# A helical minibinder at the strands and loops of FrlD

A tyrosine on a strand of the fructosamine kinase FrlD, from the Terrabacteria group, offered a binder both an aromatic ring to pack against and a hydroxyl for hydrogen bonding. The surface around it was the site addressed by a 65-residue minibinder made of two helices joined by a loop. All complexes described here were modeled, and every outcome was predicted from those models rather than measured.

Target sequence: MKIAGIGDNVIDRYMNMGIMFPGGNAVNVAAHAALLGAEAAYVGSIGADREGKILKNALESLGVDLSQCIFDPEATTKKCDVNVIDGERHYIGCDLGTKWAHTMTIRTEDVEYLKTFDVIHTSCNAKLHEDVYKLKDLTGMVTFDFSVKDKYRTEEFLNMTCPYLELGQFSCDHMEEPEIQELLKKVYAHGCKNVIATMGGRGQIFYNGSEFIKGKVYFVEPVDTMGAGDSYLAALIVSLLKKGWKKGVVLQADVIKAAMDDAAHYSSDNCLREGGFGFKNQIEE

Starting binder sequence: MTREELIDRLRKLADHWLALKDQLEHVPDYIDGEEMAKIQRAYNRRKRAQVARKYARTKAALDAL

Predicted structure:
């Protein structure tokens, strides 16, 4: 099975601890797909600085194909700085870097490269929503993380993206279940074939166009919850592919529930690791 | 470091400083709410000062050659 993540990348810096980790939604999905035994690729712009090398080396050590990445010698890596206090992250700020590091489109050569992939994953943060339509004729399925923000849930945004998606994910910790079910039906009505909402400790709700399927959380005492949603999504995609998911297949409730269970276990186990998928580095020195 | 390496580093630091100046005037989309925007603007100001100091040190190293 072949899974590609396309989008921006970041180095998350834990400033009070002096350590940093590679990250980004598309990067995390590609990394976890590789750890789960898939053929994984990442498509994005990788900076020429030390942080860019850390990200590149981490992905290469996992066997993630980077042959379609842009390596601009003028680009620096996006860095998001937090303090970790009593296990909680406190936002300090984000340095977007210079040029190309956070700007991308889906190029004609990207579409050609992606023809052999079973799943192509991106997110609202990649700012590729105007380009997703370019993937419509591929045999591969498109997955999209809509995140938490209302600006990615407008009628215009849903109309632009949903017709081309086989799975949409929404972060819904702040919502009650009736509101979530209403959202999932609306997203499906806009053309997204399968829709999942995550609710943190309350689990997940998946809508396949017919039924709502609830998922569990398997609590562990976490070391780091960075990228927990991304690890869940990667494991869900891999599990569904192993269970026969392909474009045009209507997923049955028992298959969905089993795949959500696999994903919940993987995500819980990943929280026992530092960083989104590991690769701890020292900040400067 | 060679003269060429120092000149290249100065150019990259100047580019970074200019990008951070532009970011002060254009709060990124992922920064929601007034409080987060205020935090991000303060961060951009501090980071720009850091980059300026690195530039000055690198310039001094080049001038010493």

In the starting model, that tyrosine, target Tyr91, lay against binder Ile31, Met36 and Ile39 and formed a hydrogen bond with binder Gln40. Binder Tyr43 covered the target strand from Ile92 to Asp95 and hydrogen-bonded to target Asp81. The binder's first helix ran past target Asp95, Leu96 and Thr98, and its Arg11 formed a salt bridge with target Glu74. A script chose the mutations, and each trial was built on and compared with the best design so far, called the template.

## The target segment from Cys94 to Trp100

Trial 1 changed Lys12 to Arg and Ala19 to Ser in the binder's first helix, and the pair was computed to be favorable. Lys12 had grazed target Pro73, whereas Arg12 made no lasting contact. Ser19 kept the alanine's packing against target Thr98 and added a hydrogen bond to the backbone of Gly97. Nearby, binder Leu20 and Gln23 engaged target Asp95, and binder Asp22 settled against target Trp100. Binder Asp29 lost its salt bridge to target Lys127, and binder Ile31 loosened from Tyr91.

A small hydroxyl side chain can satisfy exposed loop backbone without crowding it, which made the serine a plausible source of the gain, although the mutations were not tested separately. Both entered the template.

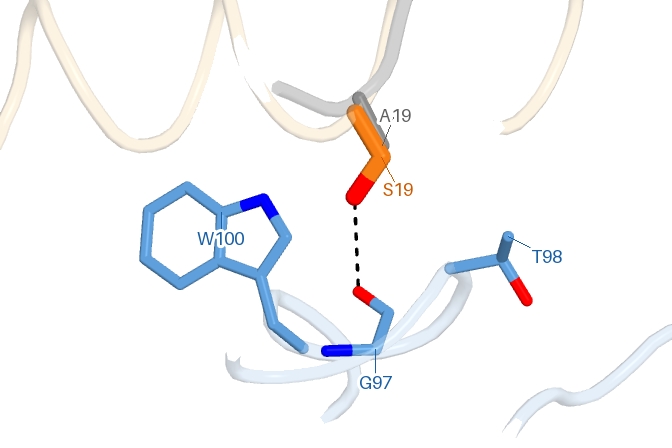
Ala19 to Ser, with the old side chain in gray, the new one in orange, and target Gly97, Thr98 and Trp100 in blue. The close-ups each come from a single predicted structure, whose polar contacts are dashed; the discussion ignores those that don't recur across predictions.

In trial 2, Asn44 to Leu in the binder's second helix came out ahead in the prediction. Either side chain only brushed target Cys94, so the contacts did not explain the gain. Leucine favors helices more than asparagine does and is cheaper to remove from water, and either property may have helped at the interface rim. Leu44 was carried forward.

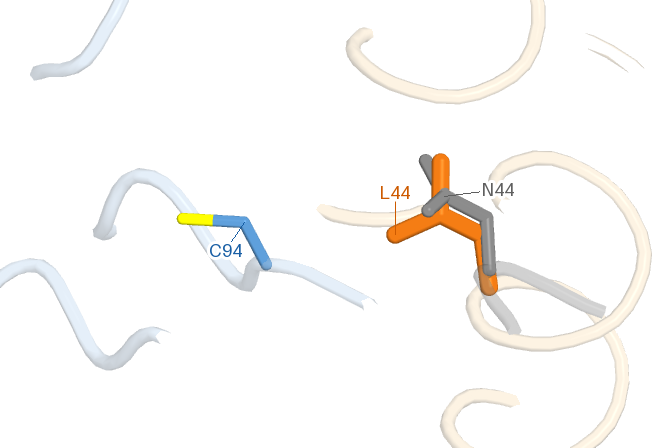
Asn44 to Leu, shown with target Cys94.

Trial 3, Gln23 to Tyr in the first helix, was predicted to be deleterious. The glutamine had hydrogen-bonded to target Asp95 and the backbone of Leu96 while resting against Leu96 and Trp100. The tyrosine lay against Leu96 and Gly97 and bonded to the Gly97 backbone instead. Binder Ser19 lost its own bond to Gly97, and binder Asp22 lost its hold on Trp100. The ring appeared to disrupt a polar network that suited the slimmer amide, and Gln23 was retained.

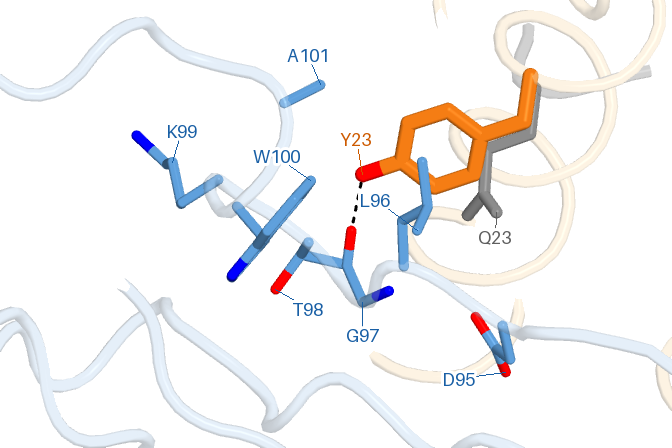
Gln23 to Tyr beside the target segment from Asp95 to Ala101, including Leu96, Gly97 and Trp100.

## The Tyr91 and Glu74 flanks and the binder's outer surface

Trial 4 changed Ile31 to Ala in the binder's loop and left computed binding about level. The isoleucine had only a glancing contact with target Tyr91, and the alanine had none that persisted, suggesting that this side chain contributed little. The model also lost the bond from binder Ser19 to target Gly97, along with the contacts of binder Arg11 and Asp15 with target Glu74, at no evident net cost. The template kept Ile31.

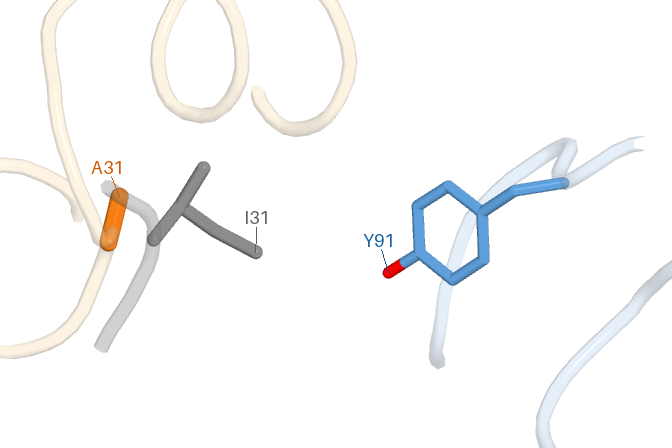
Ile31 to Ala, shown with target Tyr91.

Trial 5 combined Asp15 to Lys in the first helix with Arg57 to Glu in the second, and was predicted to be neutral. Asp15 had placed a negative charge near target Glu74, and the lysine turned that repulsion into a salt bridge. Position 57 stayed clear of the target in either form. Water screens exposed charges, which may explain why the better pairing brought no gain. Neither mutation was kept.

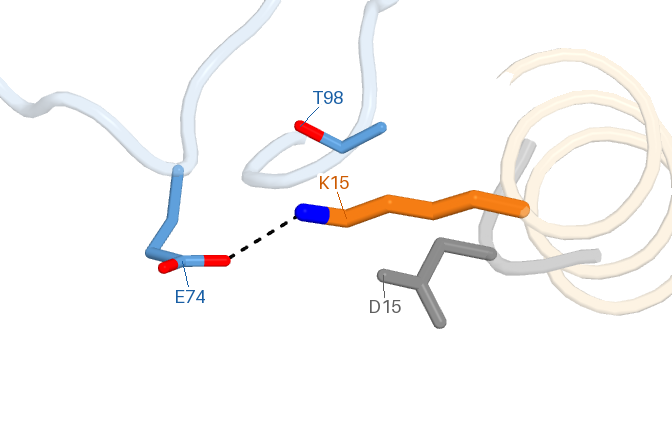
Asp15 to Lys, shown with target Glu74 and Thr98.

Lys21 to Arg, made in the first helix in trial 6, came out neither ahead nor behind in the prediction. The exchange preserved a positive charge at a position where neither residue engaged the target, and the lysine remained.

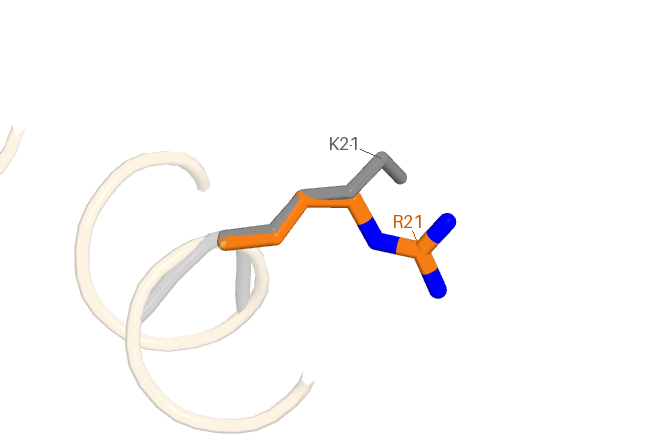
Lys21 to Arg, with no target residue near enough to be drawn.

In trial 7, Asp63 to Asn near the end of the second helix was computed to be neutral. Neither the acid nor the amide held a contact with FrlD, so removing the charge presumably mattered little to the interface. The template was unchanged.

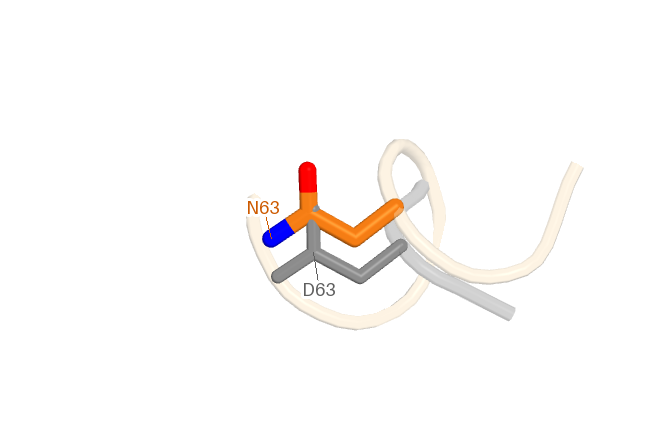
Asp63 to Asn, with no target residue in drawing range.

Trial 8 tested Arg57 to Glu alone, and computed binding hardly moved. As in trial 5, this second-helix position had no stable partner on the target with either charge. The result also made it unlikely that Glu57 had masked a benefit from Lys15. Arg57 stayed in place.

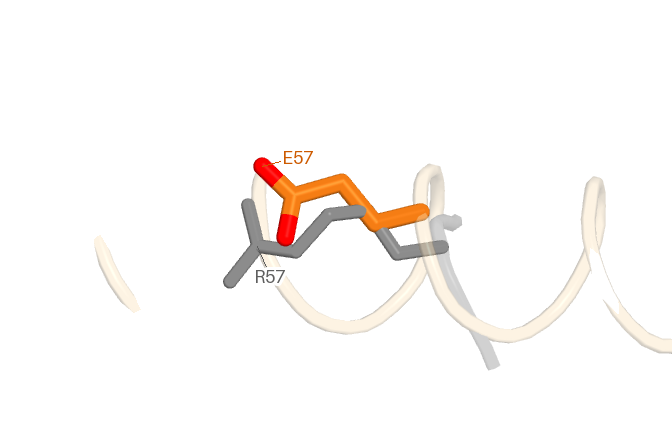
Arg57 to Glu, with no target residue close enough to appear.

Met36 to Phe in the second helix, the mutation of trial 9, was predicted to be neutral. Both side chains rested against target Tyr91. The tyrosine seemed to be served as well by a flexible nonpolar neighbor as by another aromatic ring, and the methionine was retained.

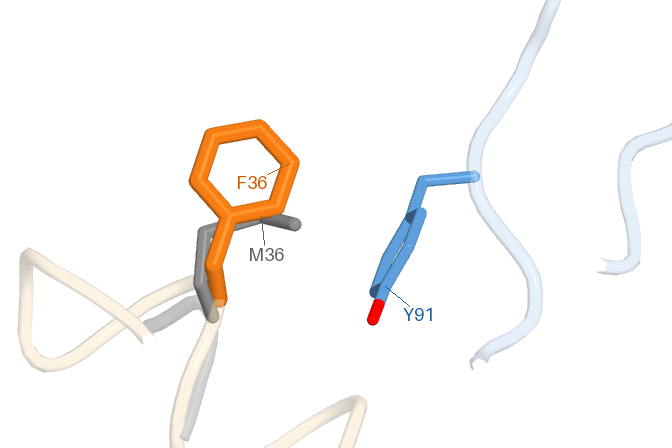
Met36 to Phe, shown with target Tyr91.

Trial 10 paired Pro28 to Asp, late in the first helix, with Ile31 to Ala in the loop, and came out level in the prediction. Pro28 had lain against target Leu96 at the start but no longer did so in the template, and the aspartate found no partner either. Ala31 again gave up the light touch on target Tyr91. As in trial 4, target Glu74 lost both the attraction of binder Arg11 and the repulsion of binder Asp15, changes that may have offset each other. Both mutations were set aside.

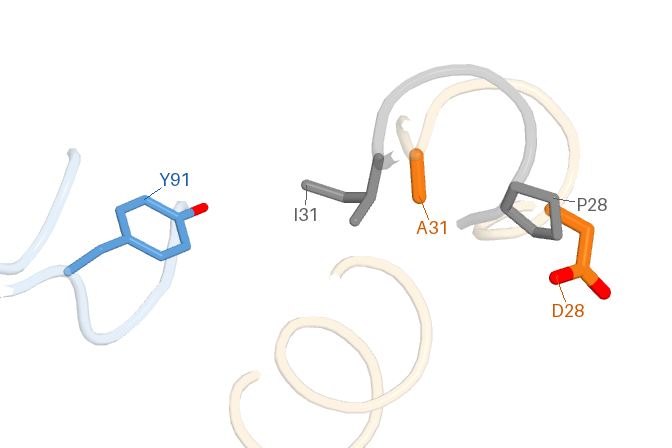
Pro28 to Asp and Ile31 to Ala, shown with target Tyr91.

With Asp8 to Glu in the first helix and Glu35 to Ala in the second, trial 11 left computed binding essentially unchanged. One mutation lengthened an acidic side chain and the other removed one, but neither position made sustained contact with the target before or after. Neither was carried forward.

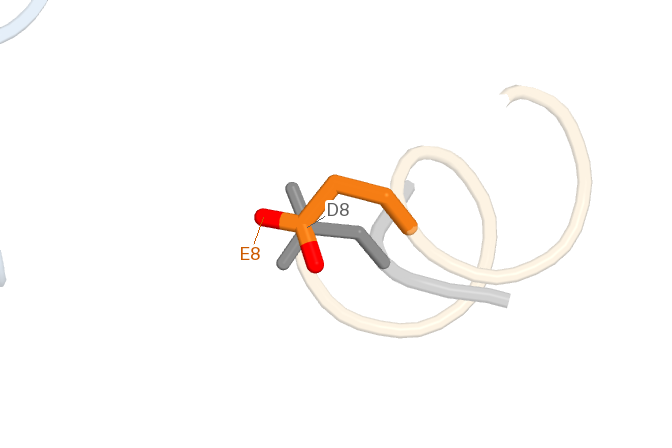
Asp8 to Glu, with no target residue near enough to be shown.

## The Leu96 and Trp100 face and the surrounding rim

In trial 12, Tyr30 to Asp at the end of the first helix and Leu44 to Tyr in the second were together computed to be unfavorable. Tyr30 had packed against target Leu96 and Trp100, whereas Asp30 reached only Trp100. Tyr44 skimmed target Cys94, Asp95 and Leu96 without settling against them, and the contacts of binder Arg11 and Asp15 with target Glu74 disappeared. Replacing a ring with a carboxylate beside hydrophobic residues was a plausible cause, but the added bulk at position 44 could also have contributed. The template kept Tyr30 and Leu44.

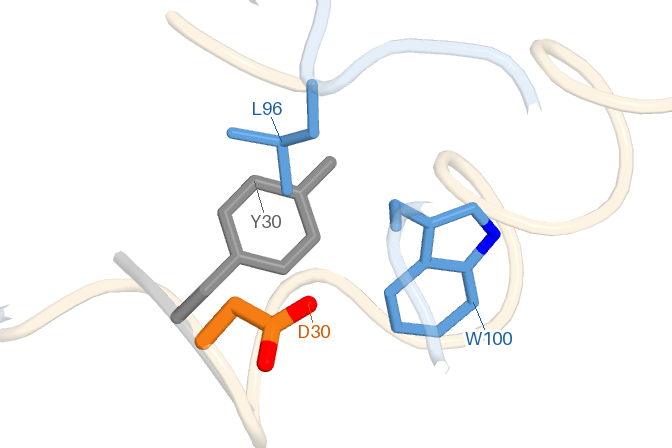
Tyr30 to Asp, shown with target Leu96 and Trp100.

Trial 13 changed Asp22 to Ala in the first helix and was predicted to be neutral. The aspartate had both lain against target Trp100 and hydrogen-bonded to it. Alanine preserved only the packing, and binder Tyr30 also slipped off the indole. Those lost interactions therefore seemed dispensable, at least with a helix-favoring alanine against the ring. Asp22 remained in the template.

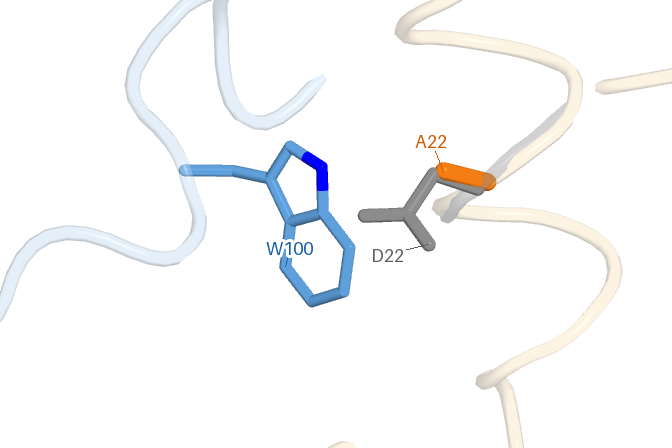
Asp22 to Ala, shown with target Trp100.

Asp32 to Gln in the loop and Arg46 to Leu in the second helix, combined in trial 14, came out even with the template in the prediction. Asp32 had formed salt bridges with target Lys149 and Lys151, while the glutamine merely grazed Lys149. Leu46 lost the arginine's faint contact with target Ile92. The salt bridges may have been worth little in surrounding water, although compensation between the mutations could not be excluded. Neither mutation was adopted.

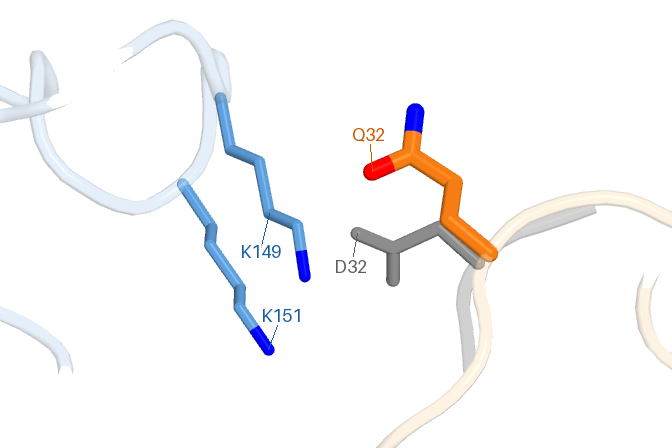
Asp32 to Gln, shown with target Lys149 and Lys151.

Trial 15, Lys54 to Arg in the second helix, made no appreciable difference to computed binding. Both residues were basic and neither engaged the target, so the interface had little apparent reason to respond. Lys54 was kept.

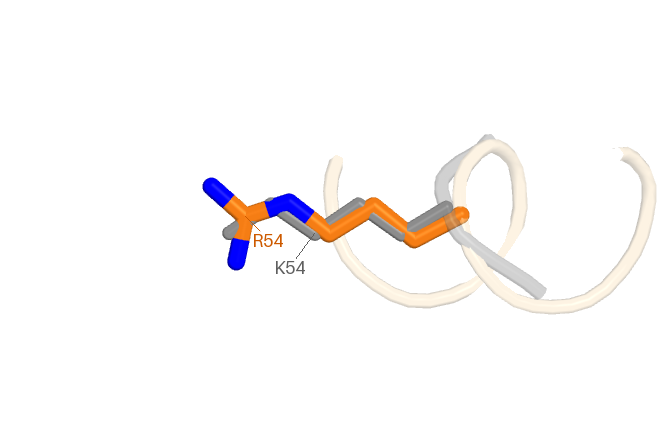
Lys54 to Arg, with no target residue close enough to be drawn.

When trial 16 changed Leu44 to Glu in the second helix, computed binding went down sharply. The leucine's slight contact with target Cys94 vanished, and the glutamate gained no steady partner. Binder Gln23 lost its hydrogen bond to target Asp95, while target Trp100 lost its bond to binder Asp22 and its packing with binder Tyr30. A new backbone hydrogen bond linked binder Ser19 to Trp100.

The same losses at Trp100 had been tolerated in trial 13, so they were unlikely to explain the drop alone. A carboxylate at position 44 may have been costly to shield from water or repelled by target Asp95, unsettling the interface. This reading agreed with the predicted order of nonpolar leucine over both polar asparagine and charged glutamate. The mutation was discarded.

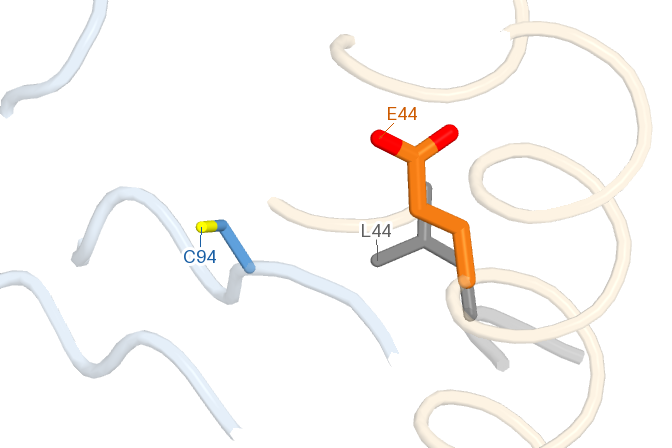
Leu44 to Glu, shown with target Cys94.

## The interface as a whole

The best design was the template established in trial 2, carrying Lys12 to Arg, Ala19 to Ser and Asn44 to Leu. It came out far ahead of the starting binder in the prediction, and its interface was modeled with confidence.

Final binder sequence: MTREELIDRLRRLADHWLSLKDQLEHVPDYIDGEEMAKIQRAYLRRKRAQVARKYARTKAALDAL

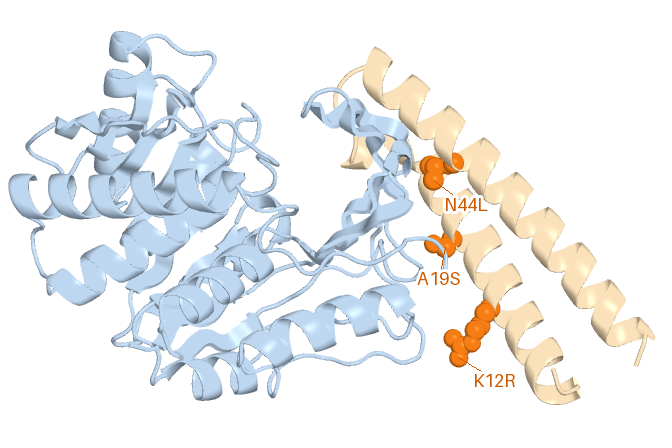
The final complex, with the target in pale blue, the binder in pale orange, and the side chains that differ from the start as orange spheres.

The predictions favored a first helix that combined hydrogen bonding with packing along the target from Asp95 to Trp100. That meant a glutamine at binder position 23 and, on the evidence of paired mutations, probably a small hydroxyl at 19 and an aromatic ring at 30. Binder His16 and His26 also met this segment but were never varied. On the second helix, leucine was the preferred residue at 44, and either methionine or phenylalanine at 36 served against target Tyr91. Binder Ile39, Gln40 and Tyr43 supplied packing and hydrogen bonds along the target strands, although their importance was inferred from the models alone.

Mutations away from the interface, and changes to the charge pairing at target Glu74, Lys149 and Lys151, brought no predicted gain. The changes the predictions disfavored were a bulky tyrosine at binder position 23, aspartate at 30 together with tyrosine at 44, and above all a negatively charged glutamate at 44.